# Antibody mutations at the interface with an Enterococcus PqqD family protein

The target is a PqqD family protein from Enterococcus.

Target sequence: MLAINNKTTYDIRKNSIIISNGQDGFKLDDLVSITLFKEIVGKKKCSKKELISLTLSRFNLDEKQLSTVEQEVSNFISQLVAVNILEVI

Starting antibody Fv, numbered sequentially along each chain: VH: QVQLQQSGAELVRPGTSVKMSCKAAGYLALFSRIGWIKQRPGHGLEWIGDILPGNGDINYNEKFKVKATLTADTSSVTAYMQLSSLTSEDSAIYYCTRRGIIPVYYWGQGTLVTVSA VL: DIVMTQSPSSLAMSVGQKVTLSCKSSQSKYDKEFILKDRAWYQQKPGQSPKMLVYFASNLVSGVPDRFIGSGSGTDFTLTISSVQAEDLADYFCQQKVGSVRTFGAGTKLELK

In silico complex, binder last:
């Protein structure tokens, strides 16, 4: 399960999200990462499986794209955990 | 597996235009920014701009706003850059890049443009 | 315009020596909405595309050896190679991204002595 770290703040814009972990600032400006981050904010807790399913449905992707989506979602998770924006709970 | 495949080298005359392509692997690339970088020997790397193919949003480096035109074709998942009014200063290798979700980039192999009288 | 000043421009080293590369950004103030630490280091070998080594100033890309150490904050940041290996001989570039704009240093050529 994944959640937003309690020290994380963010500002959702039209085509981006500005994020701070209290030390550093980050910008999400691609449609997939924006969609994934918004989902975690809205649900407060998300699984990797839920994020993969969301990406497939929201971007009208089919099962042929599954391995690519799994890789992109895994990269999203690992990179944001590495900078303490997300945490594994 | 090749993430970005660029079009071949171009030998062109001054005052003409050239259009190069960058084909991305997979439909998901439509939702990532495709960027363009100029590299001249001895001059380092210069960011030209990027395009988000899914909605057509474009950012240009002001230095290149007149020189370069960025477009994309969603059906073929291909980004294009056209350079106009070519001079010897435009002779360079041009890379396309695709940003991952956090700033790790895939790079194409580069397109060599040679402007010669 | 942001200027990235990278030093040294070239350096000849023996295998096993410690190397420190430096970048300084002319960007002296931050917009409150865009306090970003989007700093990166790239390695480029002849005939190849650049490869990212470090993202967000100090995070290693997967598969990059831990002898590469990124550090720094504000306008100043460095790449240290703790013990240079033969395969590290390449050109190195720093990058800063502020908003959508990517700016690169002029490069450092690392050569075998």
């Amino acid at each position: 399960m994944l959640a937003i770290n309690n020290k994380t703040t963010y500002d959702i814009r039209k085509n981006s999200i500005i994020i701070s972990n209290g030390q550093d600032g980050f910008k999400l400006d691609d449609l997939v990462s924006i969609t994934l981050f918004k989902e975690i904010v809205g649900k407060k807790k998300c699984s990797k499986k839920e994020l993969i399913s969301l990406t497939l449905s929201r971007f009208n992707l089919d099962e042929k794209q599954l391995s690519t989506v799994e890789q992109e979602v895994s990269n999203f998770i690992s990179q944001l955990v590495a900078v303490n924006i997300l945490e594994v709970i | 597996q090749v993430q970005l495949q660029q079009s071949g080298a171009e030998l062109v005359r001054p005052g003409t235009s050239v259009k190069m392509s960058c084909k991305a692997a997979g439909y998901l690339a439509l939702f990532s920014r495709i960027g363009w970088i100029k590299q001249r020997p001895g001059h380092g790397l210069e960011w030209i701009g990027d395009i988000l193919p899914g909605n057509g949003d474009i950012n240009y480096n002001e230095k290149f706003k007149v020189k370069a035109t960025l477009t994309a074709d969603t059906s073929s998942v291909t980004a294009y850059m056209q350079l106009s009014s070519l001079t010897s200063e435009d002779s360079a290798i041009y890379y396309c890049t695709r940003r991952g979700i956090i700033p790790v980039y895939y790079w194409g192999q580069g397109t060599l443009v040679t402007v010669s009288a | 315009d942001i200027v990235m000043t990278q030093s040294p421009s070239s350096l000849a080293m023996s295998v096993g020596q410690k190397v420190t590369l430096s970048c300084k950004s002319s960007q002296s103030k931050y917009d409150k909405e865009f306090i970003l630490k989007d700093r990166a280091w790239y390695q480029q070998k002849p005939g190849q595309s650049p490869k990212m080594l470090v993202y967000f100033a100090s995070n290693l890309v997967s598969g990059v050896p831990d002898r590469f150490i990124g550090s720094g904050s504000g306008t100043d940041f460095t790449l240290t190679i703790s013990s240079v290996q033969a395969e590290d001989l390449a050109d190195y570039f720093c990058q800063q991204k502020v908003g959508s704009v990517r700016t690169f240093g002029a490069g450092t050529k690392l050569e075998l002595k």

Every structure and binding effect described here is a computer prediction, and none has been measured.

## CDR-L2 and CDR-L3

The first design carries L:F56Y in CDR-L2 (L: and H: mark the antibody's light and heavy chains, and residues without a prefix are the target's). The starting antibody cannot be placed reliably on the target, so L:Phe56 has no known partners. Judged against this starting design, the variant's predicted hold is neither firmer nor looser. Its placement is just as uncertain, and phenylalanine stays.

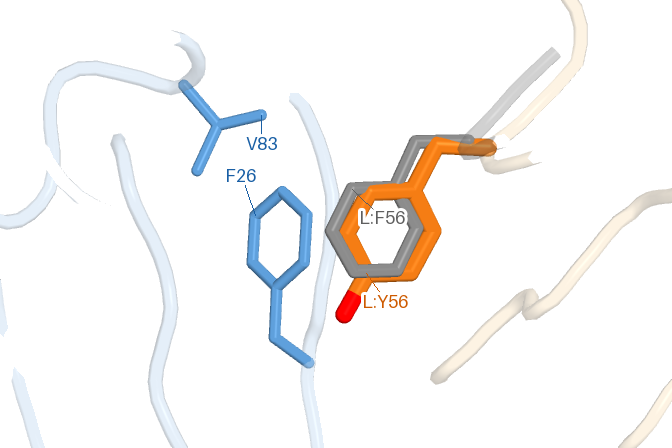
L:F56Y near target Phe26 and Val83, with the old side chain in gray, the new one in orange and target residues in blue. In every panel, a dashed line is a polar contact in that particular model; the text follows the consensus of the predictions, so the two can differ.

L:K97R changes a CDR-L3 lysine whose contacts are likewise unknown. In comparison to the parent, meaning the best design so far, this binder shows a predicted gain in affinity. The model now settles on a pose, with L:Arg97 forming a salt bridge to Asp29 and a hydrogen bond to the backbone of Lys27. Both side chains are positive, so the advantage probably lies in arginine's guanidinium group, which can donate hydrogen bonds in several directions. This design becomes the parent.

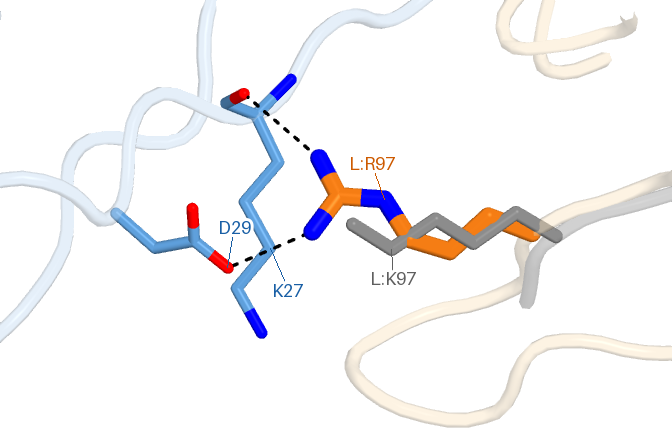
L:K97R with target Lys27 and Asp29.

## CDR-H3 and the helical surface

H:I102S replaces a CDR-H3 isoleucine that rests against Phe76 and Gln79 on a target helix. Predicted recognition of the target is about equal to the parent's. The serine lies against Asn75, while neighboring H:Ile101 picks up Val73, which may offset the nonpolar contact given up. The mutation is not kept.

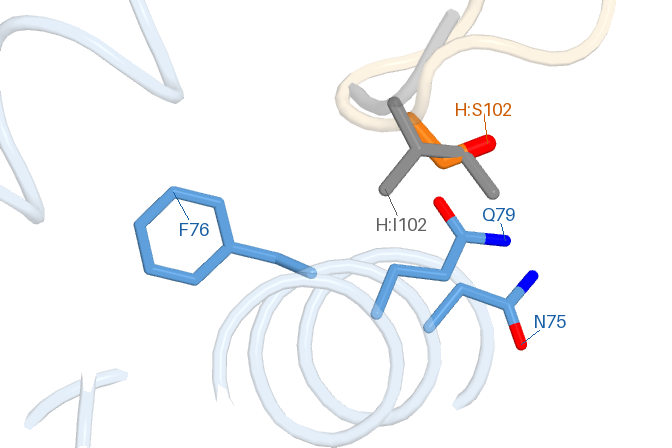
H:I102S with target Asn75, Phe76 and Gln79.

H:I102Y puts a large aromatic ring in place of the same isoleucine beside Phe76 and Gln79. The modelled hold is again neither firmer nor looser. The tyrosine meets Leu28 instead, apparently trading one contact for another. In this parent, side-chain size at the position seems to matter little, and isoleucine remains.

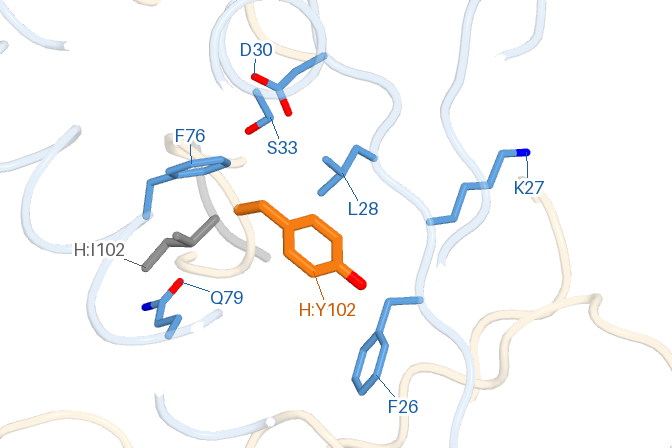
H:I102Y with nearby target residues, including Leu28, Phe76 and Gln79.

## CDR-L1 and the target's strands

L:I35V shortens a CDR-L1 side chain that only grazes Asp24 and Gly25. The binder shows essentially no change in computed affinity. Valine has no lasting contact with the target, although L:Leu36 now meets Lys27 and H:Ile102 meets Leu80. The deleted methyl group was probably contributing little, and the parent is unchanged.

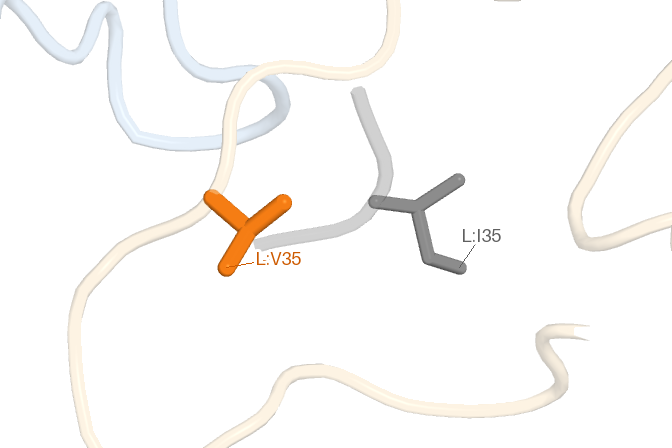
L:I35V, with the old binder superimposed on the new pose and no target residue near enough to draw.

L:K29E + L:D31Y + L:L36I alters the same loop more widely. Neither L:Lys29 nor L:Asp31 contacts the target consistently, while L:Leu36 lies against Gly25. In this variant, predicted recognition improves over the parent.

L:Glu29 forms a salt bridge with Lys27, and L:Tyr31 spreads across Tyr10, Asp11, Ile18, Ile19 and Ser20. L:Ile36 reaches Phe26 as well as Gly25. Elsewhere, the backbone of L:Gly99 gains a hydrogen bond to Lys27, and H:Arg33 loses one to the backbone of Asp29. A complementary charge and a broad ring covering the strands are both plausible benefits, but their shares cannot be separated. All three mutations are carried forward.

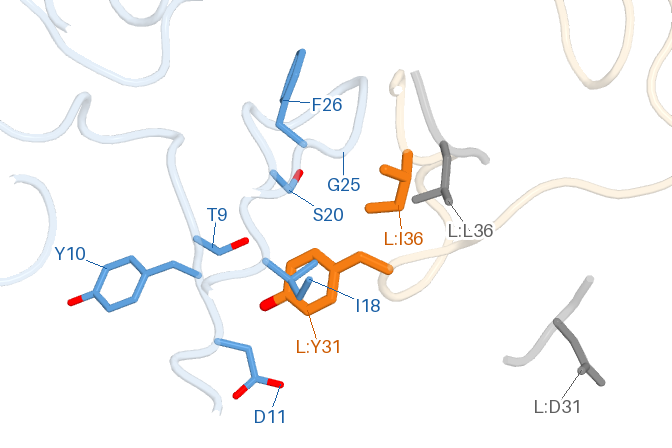
L:D31Y and L:L36I with target residues including Tyr10, Asp11, Ile18, Ser20, Gly25 and Phe26, the old binder superimposed on the new pose.

## The margins of CDR-H2 and CDR-L3

H:G54S adds a small side chain in CDR-H2, where the glycine just brushes Leu31. Judged against the parent, the predicted hold is firmer. Serine touches Leu31 just as lightly, and a backbone hydrogen bond between H:Phe31 and Leu31 disappears, so the contacts do not explain the gain. Serine may restrict the loop's flexibility, though that is conjecture. It joins the parent.

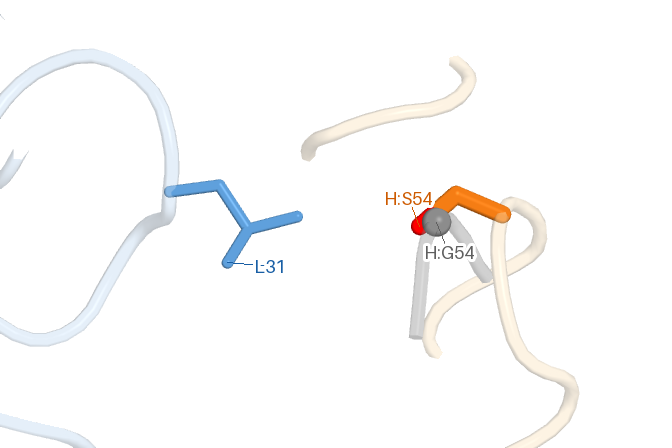
H:G54S with target Leu31.

L:S100N changes a CDR-L3 serine that has no persistent partner on the target. Expected affinity is about the same as the parent's. Asparagine finds no partner either, and a new hydrogen bond from H:Ser32 to Asp30 brings no evident benefit. The position seems to lie outside the interface, and serine stays.

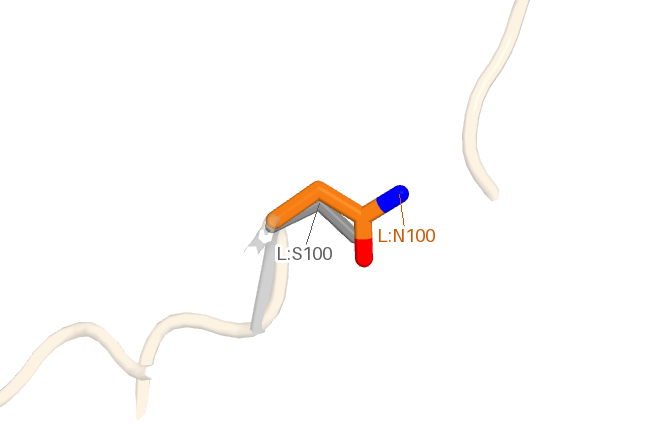
L:S100N, with no target residue close enough to be shown.

## Charged pairs and the CDR-L1 aromatics

H:R98Y + L:Y31S + L:R97N involves both chains. H:Arg98 in CDR-H3 forms a salt bridge with Glu72, and L:Tyr31 covers Asp11, Ile18, Ile19 and Ser20. L:Arg97 pairs with Asp29, though it also sits near the like charge of Lys27. Predicted recognition is poorer than in the parent.

H:Tyr98 scarcely reaches Glu72, and L:Asn97 loses steady contact with the target. L:Ser31 hydrogen-bonds to Arg13 but keeps only Ile18 from the tyrosine's patch. The new hydrogen bond probably cannot repay the lost charge pairing and aromatic coverage, although no single mutation can be blamed. None is kept.

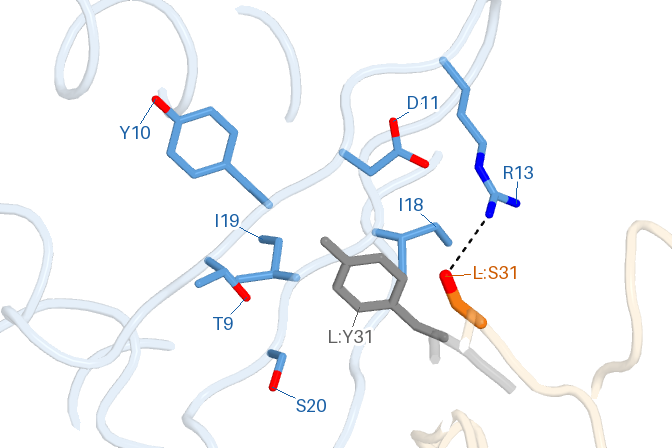
L:Y31S with target residues including Asp11, Arg13, Ile18, Ile19 and Ser20.

L:F34Y adds a hydroxyl to a CDR-L1 ring that lies over Ser20 and the loop residues Gly22, Gln23 and Asp24. The modelled hold is neither firmer nor looser. Tyrosine covers the same residues without adding a hydrogen bond, suggesting that the ring does the work. The parent keeps phenylalanine.

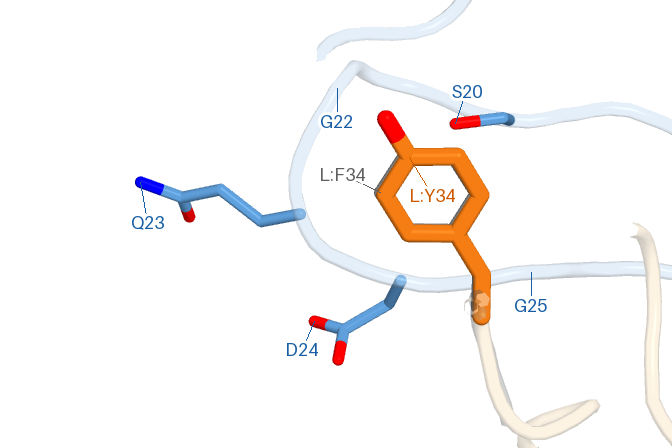
L:F34Y with target Ser20, Gly22, Gln23 and Asp24.

## Around Gln79 and the Gly22–Asp24 loop

H:I102S returns, now in a parent with the altered CDR-L1 and H:Ser54. Here the isoleucine contacts Phe76, Gln79 and Leu80. In comparison to this parent, the binder shows a gain in predicted affinity, and the mutation is adopted.

Serine now hydrogen-bonds to Gln79, and H:Pro103 settles against the same residue. H:Ile101 gains Val73 while losing a backbone hydrogen bond to Ser33. The earlier serine design also gained Val73 but lacked the bond to Gln79, so that bond may make the difference. A mutation's value can depend on the rest of the antibody.

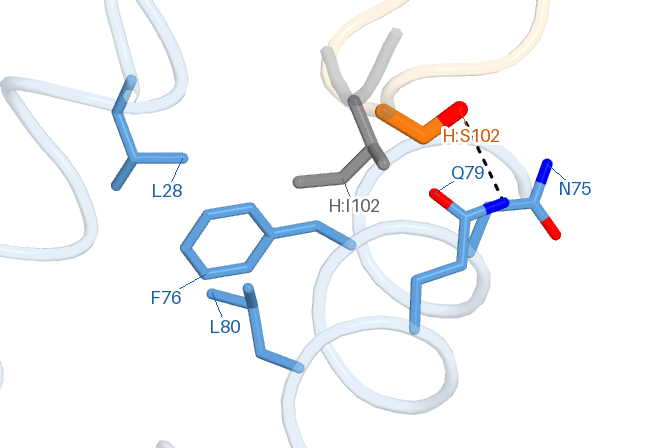
H:I102S with nearby target residues, including Phe76, Gln79 and Leu80.

L:F34Y is also tested again, with the phenylalanine still lying over Ser20, Gly22, Gln23 and Asp24. Computed recognition is about equal to the new parent's. The contacts are once more unchanged, so the hydroxyl appears tolerated but unused, and it is not adopted.

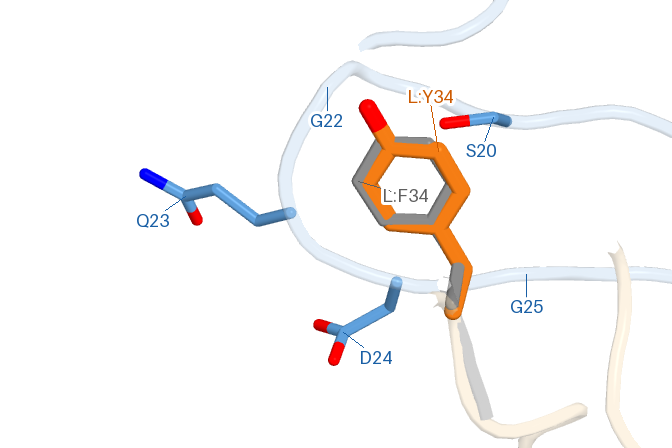
L:F34Y beside target Ser20 and Gly22 through Gly25.

## CDR-H1, CDR-L2 and the adjoining framework

In H:G26D + L:Y55R + L:R97N, the original H:Gly26 of CDR-H1 lightly touches Gln65. The framework residue L:Tyr55 leans on Gln79, and L:Arg97 pairs with Asp29 close to Lys27. Judged against the parent, the predicted hold is far looser.

H:Asp26 only skims Thr68, and neither L:Arg55 nor L:Asn97 keeps a stable contact. L:Arg102 takes up a salt bridge with Asp29, but H:Ser102 loses its hydrogen bond to Gln79. Weaker contact around Gln79 and the removal of L:Arg97 are both plausible causes. L:R97N has appeared in two designs predicted to bind less well, but never alone, so its own cost is unknown. The parent stands.

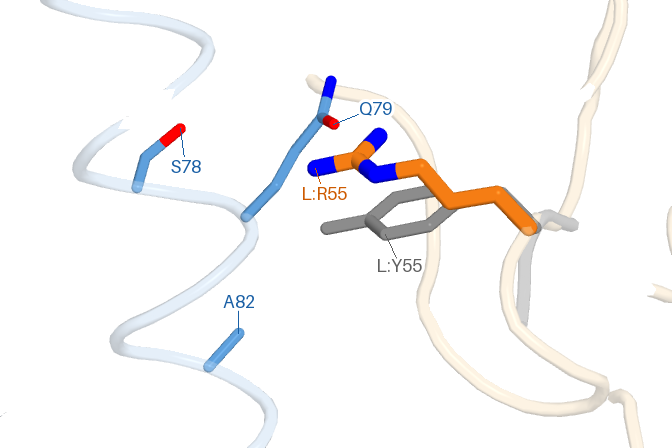
L:Y55R with target Ser78, Gln79 and Ala82.

L:F56V shrinks the CDR-L2 phenylalanine, which in this parent spans Phe26 and Val83. The binder shows a loss of predicted affinity and is set aside. Valine still touches Phe26 but no longer reaches Val83, so a large ring seems necessary to bridge this nonpolar patch. The earlier neutral result with tyrosine is compatible with that idea, though it came without a dependable pose.

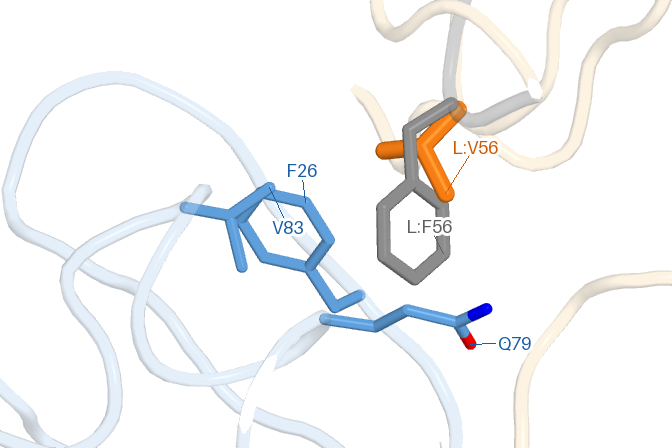
L:F56V with target Phe26, Gln79 and Val83.

L:N59K lengthens a CDR-L2 residue that makes only glancing contact with Ala82 and Val83. Predicted recognition is about equal to the parent's. Lysine lies against both residues and hydrogen-bonds to the backbone of Ala82. The cost of immobilizing a long, flexible side chain may cancel those gains, and asparagine is retained.

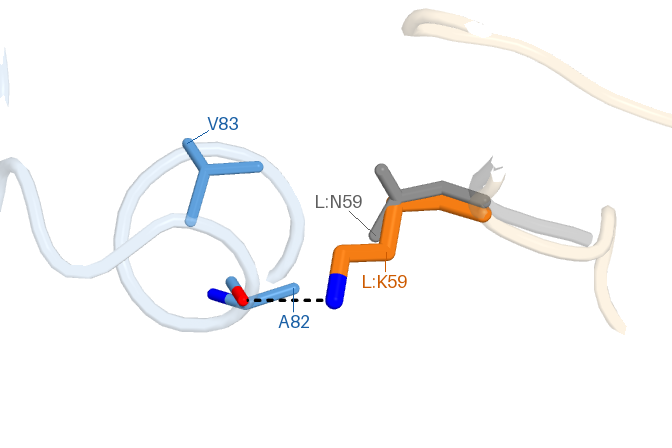
L:N59K with target Ala82 and Val83.

H:L28A + H:F31Y + L:F34R changes both CDR-H1 and CDR-L1. H:Leu28 nestles among Leu61, Thr68, Val69 and Glu72, and H:Phe31 lies against Leu31 and Phe59. L:Phe34 covers Ser20 and Gly22 through Asp24. The variant's modelled hold is far looser than the parent's.

H:Ala28 merely grazes Val32, Leu61 and Gln65, whereas H:Tyr31 keeps the phenylalanine's partners. L:Arg34 hydrogen-bonds to the backbone of Gly22 but gives up Ser20. Although H:Tyr27 gains Leu61, its backbone bond to Gln65 is lost, as are the H:Arg98 salt bridge to Glu72 and the H:Ile101 contact with Val73. Removing the leucine may unseat the heavy chain from the helices, but the other mutations could contribute. None is carried forward.

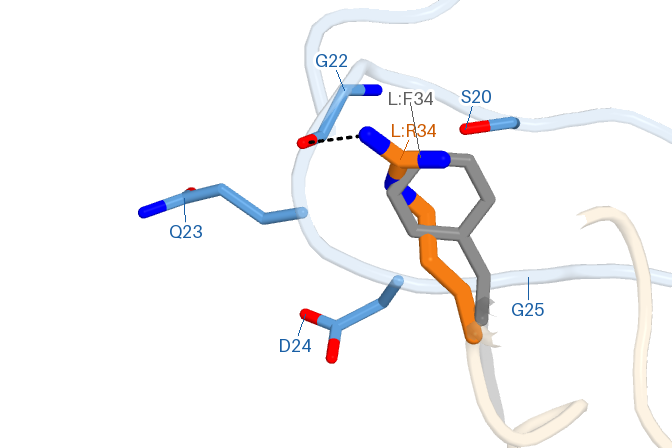
L:F34R with target Ser20, Gly22, Gln23 and Asp24.

## What the target wants from a binder

The best design overall combines L:K97R + L:K29E + L:D31Y + L:L36I + H:G54S + H:I102S. It is predicted to bind far better than the starting antibody, with a confidently modelled interface.

Final sequence: VH: QVQLQQSGAELVRPGTSVKMSCKAAGYLALFSRIGWIKQRPGHGLEWIGDILPSNGDINYNEKFKVKATLTADTSSVTAYMQLSSLTSEDSAIYYCTRRGISPVYYWGQGTLVTVSA VL: DIVMTQSPSSLAMSVGQKVTLSCKSSQSEYYKEFIIKDRAWYQQKPGQSPKMLVYFASNLVSGVPDRFIGSGSGTDFTLTISSVQAEDLADYFCQQRVGSVRTFGAGTKLELK

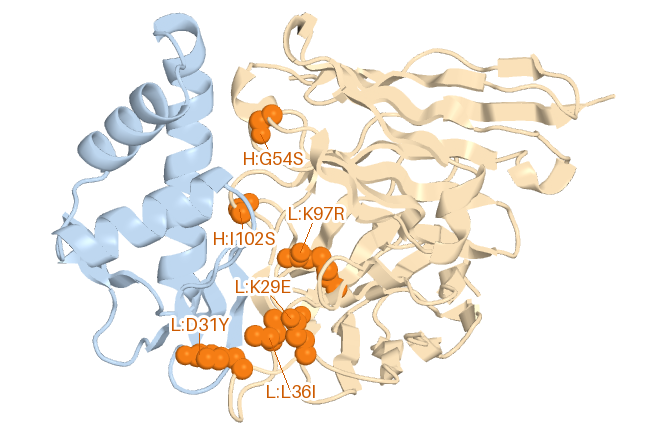
The final complex, with the target in pale blue, the binder in pale orange and side chains that differ from the start as orange spheres.

On the helical surface, the predictions favor substantial nonpolar side chains: H:Leu28 against Leu61 and Val69, H:Phe31 against Leu31 and Phe59, and H:Ile101 against Val32, Val73 and Phe76. Gln79 suits a small hydrogen-bonding partner at H:Ser102, supported by H:Pro103 and L:Tyr55. Serine is also preferred to glycine at H:54, for unclear reasons.

Along the strands and their connecting loop, the models favor aromatic coverage from L:Tyr31 and from phenylalanine or tyrosine at L:34, with L:Phe56 bridging Phe26 and Val83. L:Ile36 rests on Gly25 and Phe26, while L:Ile35 and L:Lys37 make backbone hydrogen bonds with Gly25.

Complementary charges complete the modelled interface. L:Arg97 and H:Arg99 meet Asp29, H:Arg98 meets Glu72, L:Lys37 meets Asp24, and L:Glu29 meets Lys27. Of these, only the arginine at L:97 is supported by a single mutation.

The predictions argue against shrinking L:Phe56 and, on the less direct evidence of combined mutations, against removing the interface arginines or the bulk of H:Leu28, L:Tyr31, L:Phe34 and L:Tyr55. The substitutions tried at L:35, L:59 and L:100 offer no computed advantage.